Nanobody variants against ribosomal protein uL18

Target, bacterial large ribosomal subunit protein uL18: MSTRLIKKNRSKKKLDYDQHVVVVYRSNKNIVAQLIEPKTKKTLATANSYQEKGTKIERSTKVGLKMADIIKKKKITKVLFDRNGYLYHGRVKALAESIRENNVNI

Starting nanobody and first reference, numbered sequentially: QVQLVESGGGLVRPGGSLRLSCAASGSDVSKLSMGWYRQAPGKQRELVARIYLSGFPLYADSVKGRFTISRDNAKNAVYLQMNSLKPEDTAVYYCNARSFSGGPREYWGQGTQVTVSS

Here is the predicted structure of the unmutated complex.
Amino acid sequence: MSTRLIKKNRSKKKLDYDQHVVVVYRSNKNIVAQLIEPKTKKTLATANSYQEKGTKIERSTKVGLKMADIIKKKKITKVLFDRNGYLYHGRVKALAESIRENNVNI
Amino acid sequence: QVQLVESGGGLVRPGGSLRLSCAASGSDVSKLSMGWYRQAPGKQRELVARIYLSGFPLYADSVKGRFTISRDNAKNAVYLQMNSLKPEDTAVYYCNARSFSGGPREYWGQGTQVTVSS
């Protein structure tokens, strides 16, 4: 599992173009989204699930809501989603979809 | 392309219940982010409830604990169960859908009147 995940993480280099990127980090209990500036590659903002209540899917949706609000306040209209080598389903999908559902082009 | 038709509005006494329905055509409700908005006379349209693609429901504070949004894929519809209705719930209720297939799109129904009065 970890070897395949490491290979998938390396493919994300193609997502570092001229656009802002939302990258996801997932642990057993939590999920984190980070907004990455295209040129500097620095983290502009972080949204996490640490104090969110509900199921893991509900908490992931809430992280996406928080991230979408941050993106809109920064007047960023489009971002790329970096699943960070995780499969696009479950918590990762819920996070990304909630960003889209809150009027962010992802 | 997506069409939304609300039903279930009417006159009800305070403390009563109503169930609003929003029938969708042109797309499966399982692929739509759907919500209910309301607009009282002289006021701005406000969000009442939204059901995300994940199934997570979001509610306005004023209705939390009294209203329940749900999705029925078999009937291609979304519902708003409204319990413990108050006079301040009087408004035209609108169904909203957001589709992301082929780019972002937003759709509104015609609205259904809910009146809570003695």

All structures and binding outcomes here are computed predictions, not measurements.

Q: Briefly, proline 57 to alanine with phenylalanine 100 to leucine: what happens to predicted binding?

A: It improves, and this variant becomes the reference. In CDR3, Leu100 keeps the phenylalanine's contacts with target Arg100 and Glu101 and adds Glu97, perhaps fitting their side-chain stems better than a flat ring. Position 57 makes no steady contact either way, but its share cannot be separated.

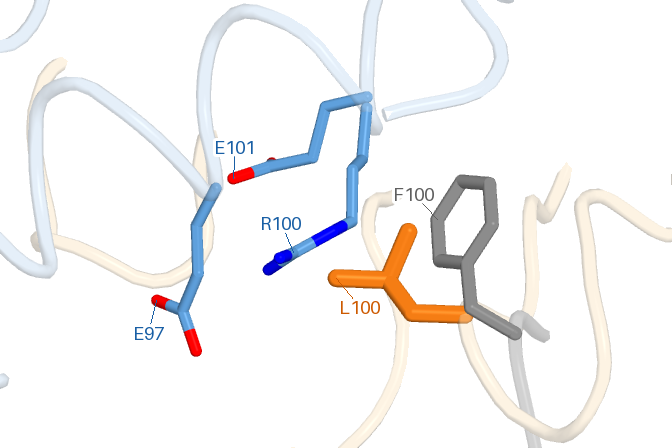
Phenylalanine 100 to leucine beside target Glu97, Arg100 and Glu101, with the old side chain gray, the new orange and the target blue. The close-ups each come from a single predicted structure, whose polar contacts are dashed; the text counts only contacts that most of the models share.

Q: What's the verdict on isoleucine 51 to serine with arginine 98 to glutamine?

A: Unfavorable: weaker predicted binding. Position 51 only grazes target Glu101 either way. Gln98 keeps the hydrogen bonds to target Asn103 and the Glu101 backbone, while its packing shifts from Asn103 to Glu101. Losing a positive charge near that glutamate may matter.

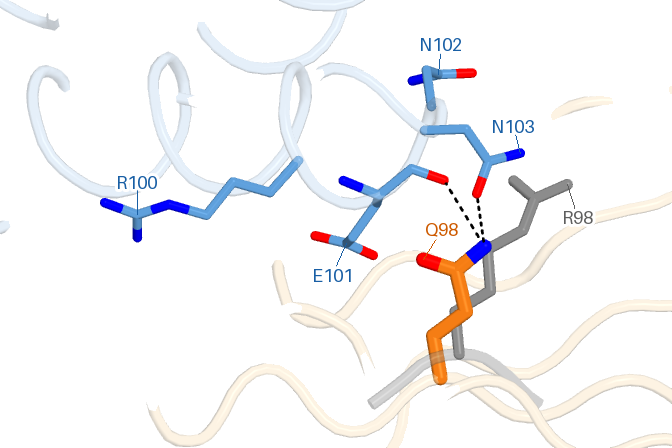
Arginine 98 to glutamine, with target Arg100, Glu101, Asn102 and Asn103.

Q: Does tyrosine 52 to alanine with leucine 53 to arginine compromise binding relative to the reference?

A: Yes, severely in the prediction, which finds no reliable placement. In the reference's CDR2, Tyr52 lies against target Thr61, Ser98, Glu101 and Asn102, hydrogen bonding to the last. Leu53 rests on target Glu97 and Glu101, with a backbone hydrogen bond to Glu101. The pair probably dismantles the center of the interface.

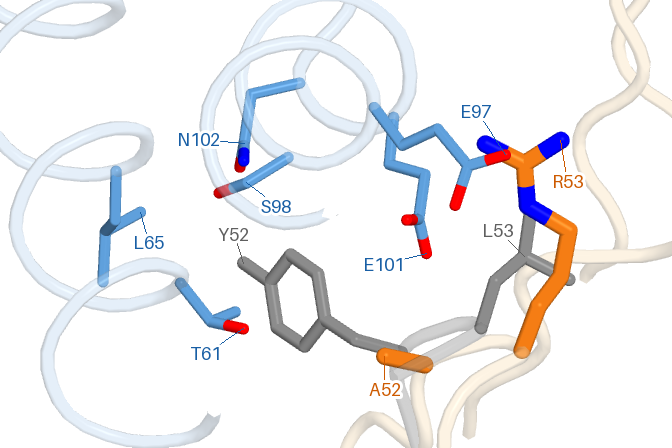
Tyrosine 52 to alanine and leucine 53 to arginine, overlaid on the reference pose near target Thr61, Glu97, Glu101 and Asn102.

Q: Is the nanobody a worse binder after serine 33 to asparagine and tyrosine 52 to arginine?

A: Yes, it is predicted to bind far worse, with no dependable pose. The reference's Ser33, in CDR1, touches and hydrogen bonds to target Glu101. Asparagine may crowd that spot, and flexible arginine may poorly replace the Tyr52 ring.

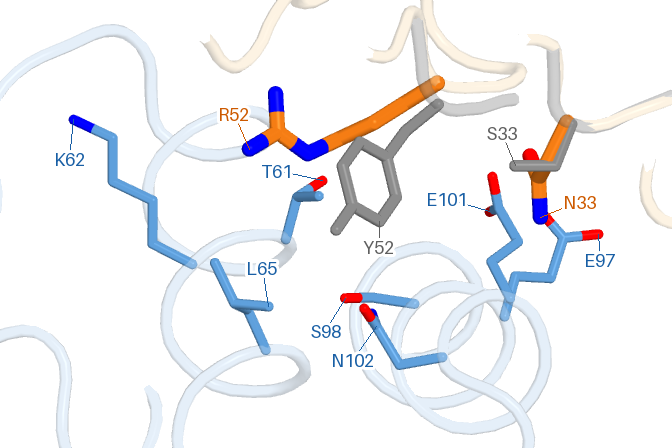
Serine 33 to asparagine and tyrosine 52 to arginine, overlaid on the reference pose near target Thr61, Ser98, Glu101 and Asn102.

Q: Would you call serine 54 to proline with proline 104 to leucine a gain or a loss?

A: Seemingly a loss in predicted binding. Pro54 meets target Ile57 but cannot make the serine's hydrogen bond to Thr61. Leu104 reaches target Arg100 and Asn103, where proline had no steady contact. Elsewhere, binder Tyr52 leaves target Ser98 and binder Arg98 loses its hydrogen bond to Asn103, suggesting a shifted fit.

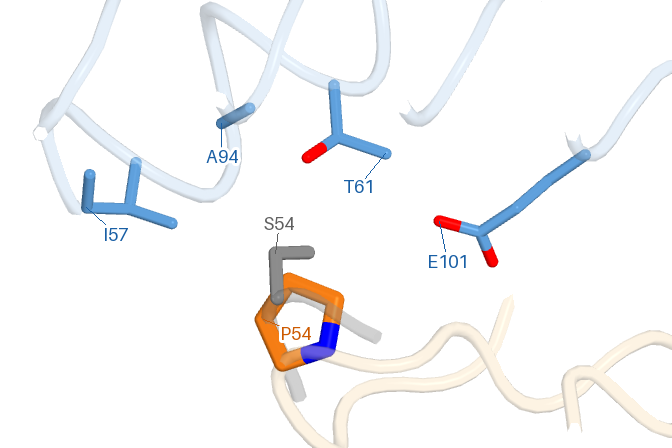
Serine 54 to proline, with target Ile57, Thr61, Ala94 and Glu101.

Q: In short, what do serine 54 to glutamate and proline 104 to leucine do?

A: They greatly impair predicted binding, leaving no trustworthy pose. Leu104 was also in the previous, milder loss, so suspicion falls on Glu54, which may be too long and charged for the serine's place beside target Thr61.

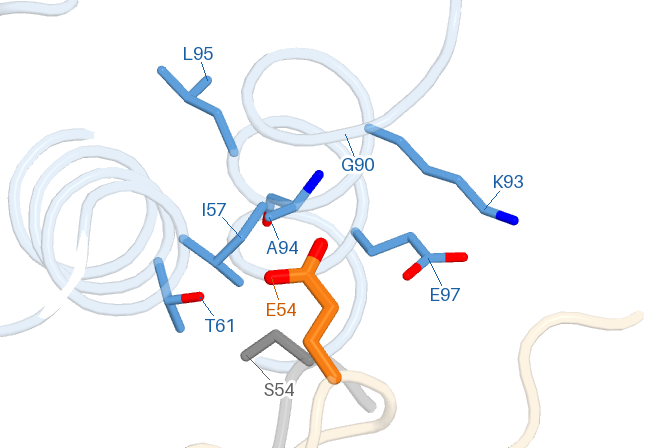
Serine 54 to glutamate, overlaid on the reference pose near target Ile57, Thr61, Ala94 and Glu97.

Q: What's the verdict on serine 33 to histidine with leucine 53 to glutamine?

A: Very unfavorable: much weaker predicted binding and no settled placement. Both original residues touch target Glu101. Histidine may be too bulky to copy the serine's hydrogen bond, while glutamine gives up leucine's nonpolar surface.

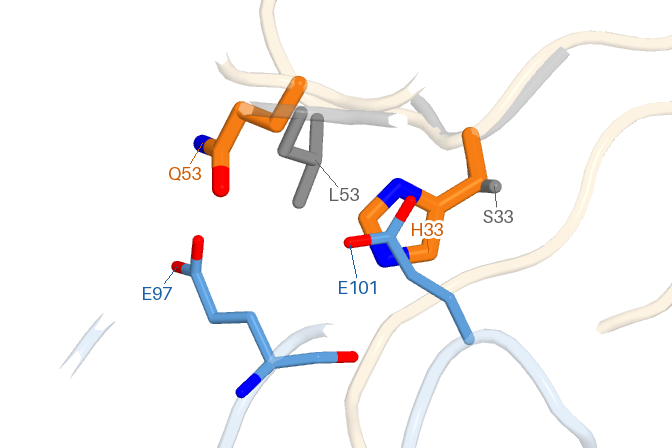
Serine 33 to histidine and leucine 53 to glutamine, overlaid on the reference pose beside target Glu97 and Glu101.

Q: Does serine 33 to arginine with leucine 100 to serine compromise binding?

A: Yes, heavily, according to a prediction that cannot place it confidently. Arginine complements target Glu101 in charge but may not fit where serine did. Ser100 is probably too short to cover target Glu97, Arg100 and Glu101 as leucine does.

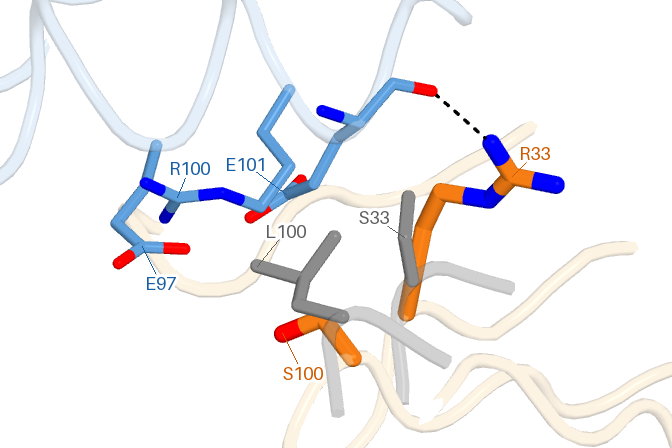
Serine 33 to arginine and leucine 100 to serine, with target Glu97, Arg100 and Glu101.

Q: Is it a worse binder after serine 33 to leucine and leucine 100 to tyrosine?

A: Yes, far worse as modelled, and the pose is uncertain. Leu33 has no hydroxyl to offer target Glu101. The starting design accommodated a ring at binder position 100, which makes Leu33 the likelier cause, though it is not tested alone.

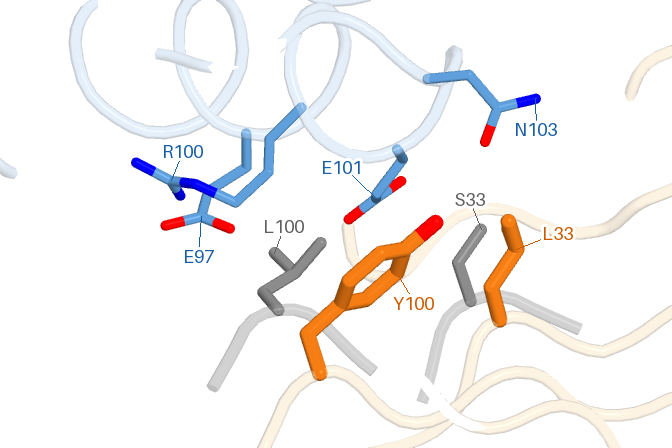
Serine 33 to leucine and leucine 100 to tyrosine, with target Glu97, Arg100, Glu101 and Asn103.

Q: Is serine 54 to alanine with leucine 58 to tyrosine a gain or a loss, in your view?

A: Seemingly a loss in the prediction, with no reliable pose. Alanine removes the hydroxyl that bonds to target Thr61. Tyrosine puts a larger ring where binder Leu58 makes a nonpolar contact with target Leu65. Either could contribute.

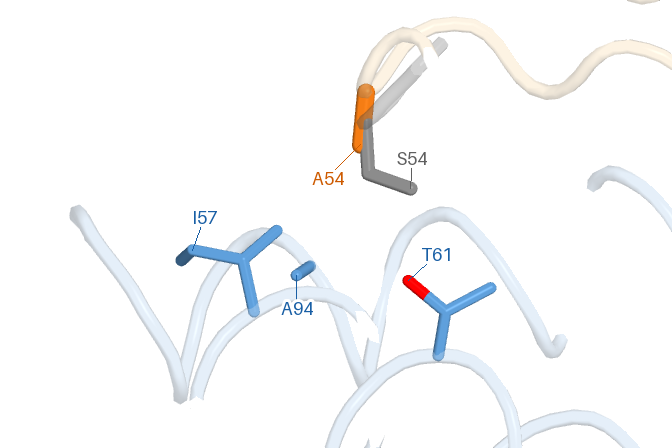
Serine 54 to alanine, with target Ile57, Thr61 and Ala94.

Q: Briefly, leucine 58 to aspartate with arginine 98 to glycine: the effect on binding?

A: It is predicted to fall sharply, and no convincing pose emerges. Aspartate is a poor partner for hydrophobic target Leu65, and glycine removes the side chain reaching target Asn103 and the Glu101 backbone.

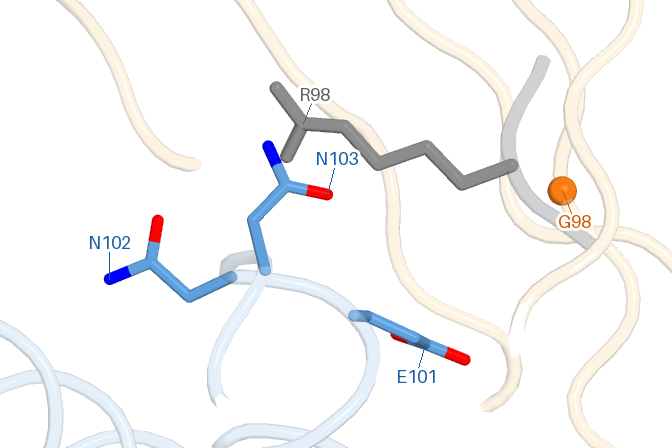
Arginine 98 to glycine, with target Glu101, Asn102 and Asn103.

Q: What's the verdict on leucine 58 to tyrosine with glutamate 106 to histidine?

A: Strongly unfavorable: much weaker predicted binding, without a clear placement. The reference's Glu106 only brushes target Asn103. A second loss with Tyr58 suggests the ring suits target Leu65 poorly, though His106 may also matter.

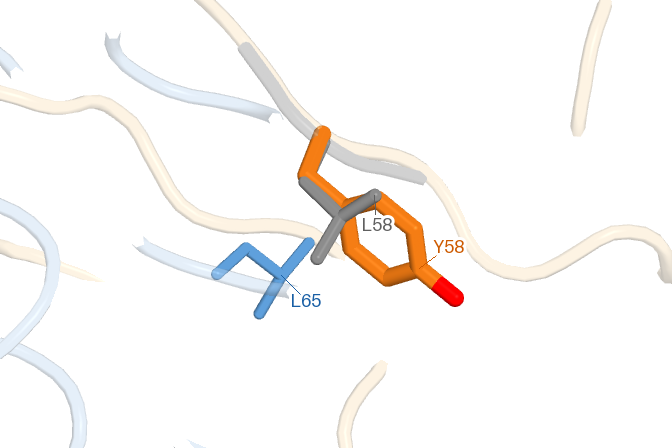
Leucine 58 to tyrosine, overlaid on the reference pose beside target Leu65.

Q: Does tyrosine 52 to glutamine with glutamate 106 to serine compromise binding?

A: Yes, badly in the model, which yields no dependable pose. Glutamine can hydrogen bond but lacks the broad face that tyrosine lays between target Thr61 and Asn102. That probably matters more than the marginal contact of binder Glu106.

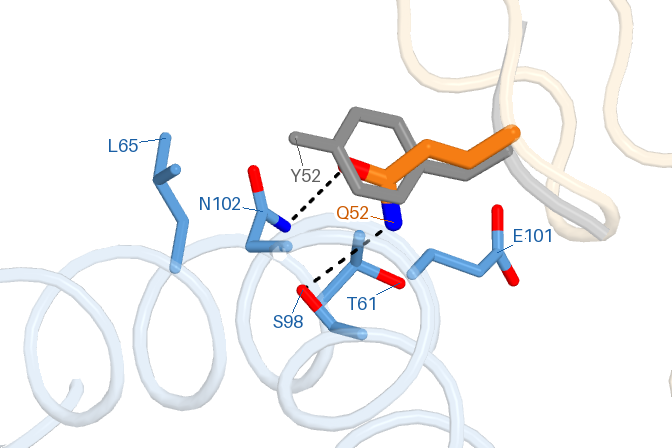
Tyrosine 52 to glutamine, with target Thr61, Leu65, Ser98, Glu101 and Asn102.

Q: Is it a worse binder after isoleucine 51 to lysine and tyrosine 52 to histidine?

A: Yes, it is predicted to bind worse. His52 touches target Thr61, Leu65 and Glu101 and hydrogen bonds to Glu101, but gives up Ser98 and Asn102. Lys51 has no steady contact. Binder Pro104 gains target Asn103, while binder Leu58 leaves target Leu65 and binder Arg98 loses its Asn103 hydrogen bond. A smaller ring seems only a partial substitute.

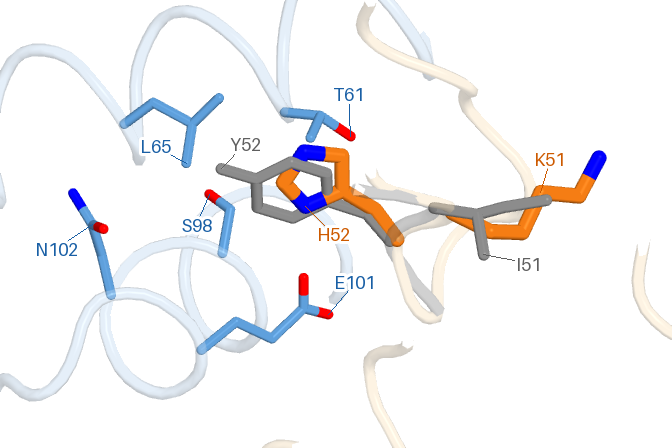
Isoleucine 51 to lysine and tyrosine 52 to histidine, with target Thr61, Leu65, Ser98, Glu101 and Asn102.

Q: Would you call lysine 31 to arginine with phenylalanine 56 to tyrosine a gain or a loss?

A: Seemingly a gain in predicted binding, and this becomes the reference. Tyr56 keeps the ring's contacts with target Thr61 and Lys62 and also reaches Glu58, a polar setting that may suit its hydroxyl. Arg31, unlike the lysine, approaches target Lys93, a like charge. That points toward Tyr56, without isolating it.

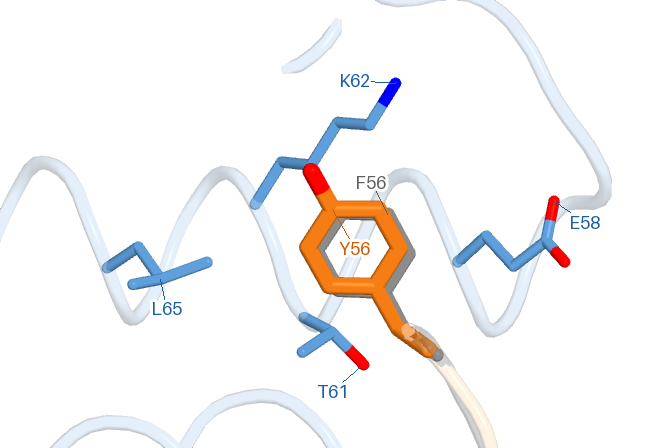
Phenylalanine 56 to tyrosine, with target Glu58, Thr61, Lys62 and Leu65.

Q: In short, what do serine 54 to alanine and proline 104 to leucine do?

A: They have no real predicted effect, so the reference stays. Ala54 loses the hydrogen bond and only skims target Ile57, Thr61 and Ala94. Leu104 gains target Arg100, Asn103, Val104 and Asn105. The two may cancel, or both may matter little.

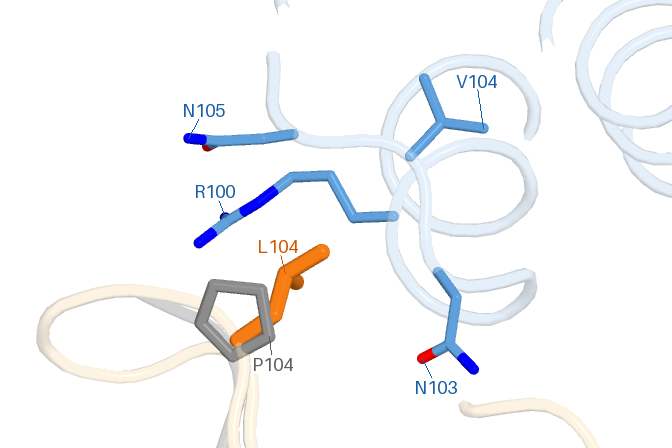
Proline 104 to leucine, with target Arg100, Asn103, Val104 and Asn105.

Q: What's the verdict on arginine 98 to lysine with proline 104 to leucine?

A: Very favorable: much stronger predicted binding, and both changes are kept. Lys98 retains the positive charge and the hydrogen bonds to target Asn103 and the Glu101 backbone, and now lies against Glu101. Leu104 takes over the packing on Asn103, and binder Leu100 gains a backbone hydrogen bond to target Arg100. Earlier Leu104 variants brought no net gain, so lysine or the pairing may be responsible.

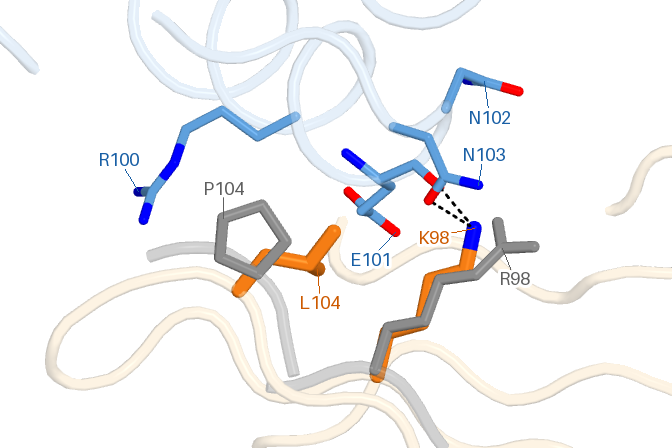
Arginine 98 to lysine and proline 104 to leucine, with target Arg100, Glu101, Asn102 and Asn103.

That variant is the best overall, with a confidently modelled interface and far better predicted binding than the start. It carries Arg31, Tyr56, Ala57, Lys98, Leu100 and Leu104.

Final nanobody: QVQLVESGGGLVRPGGSLRLSCAASGSDVSRLSMGWYRQAPGKQRELVARIYLSGYALYADSVKGRFTISRDNAKNAVYLQMNSLKPEDTAVYYCNAKSLSGGLREYWGQGTQVTVSS

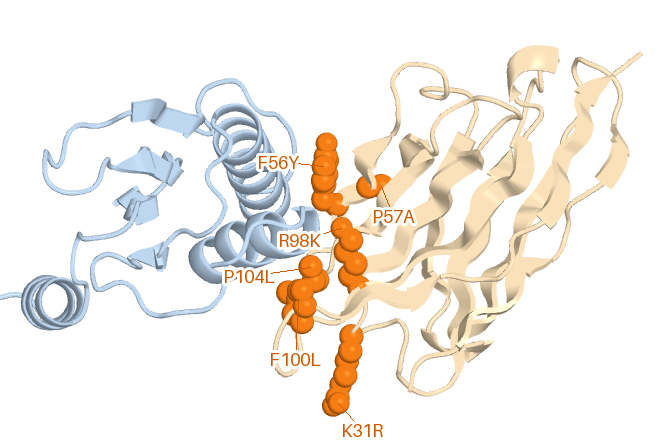
The final complex, target pale blue and binder pale orange, with side chains that differ from the start as orange spheres.

Q: What does this target want from a binder?

A: The predictions favor surrounding the target's helical Glu101 with a small hydrogen-bonding Ser33, a broad Tyr52, nonpolar Leu53 and Leu100, and a positive Lys98. Tyr52 also reaches the target stretch from Glu58 to Leu65, where the favored binder residues are a small Ser54, an aromatic Tyr56 and an aliphatic Leu58. Binder Leu104, paired with Lys98, covers the target's loop residue Asn103.

Since changes came in pairs, the cautions are inferences. The predictions disfavor larger residues at binder position 33, replacing Tyr52, polar residues at 53, proline or glutamate at 54, tyrosine or aspartate at 58, and losing the charge at 98.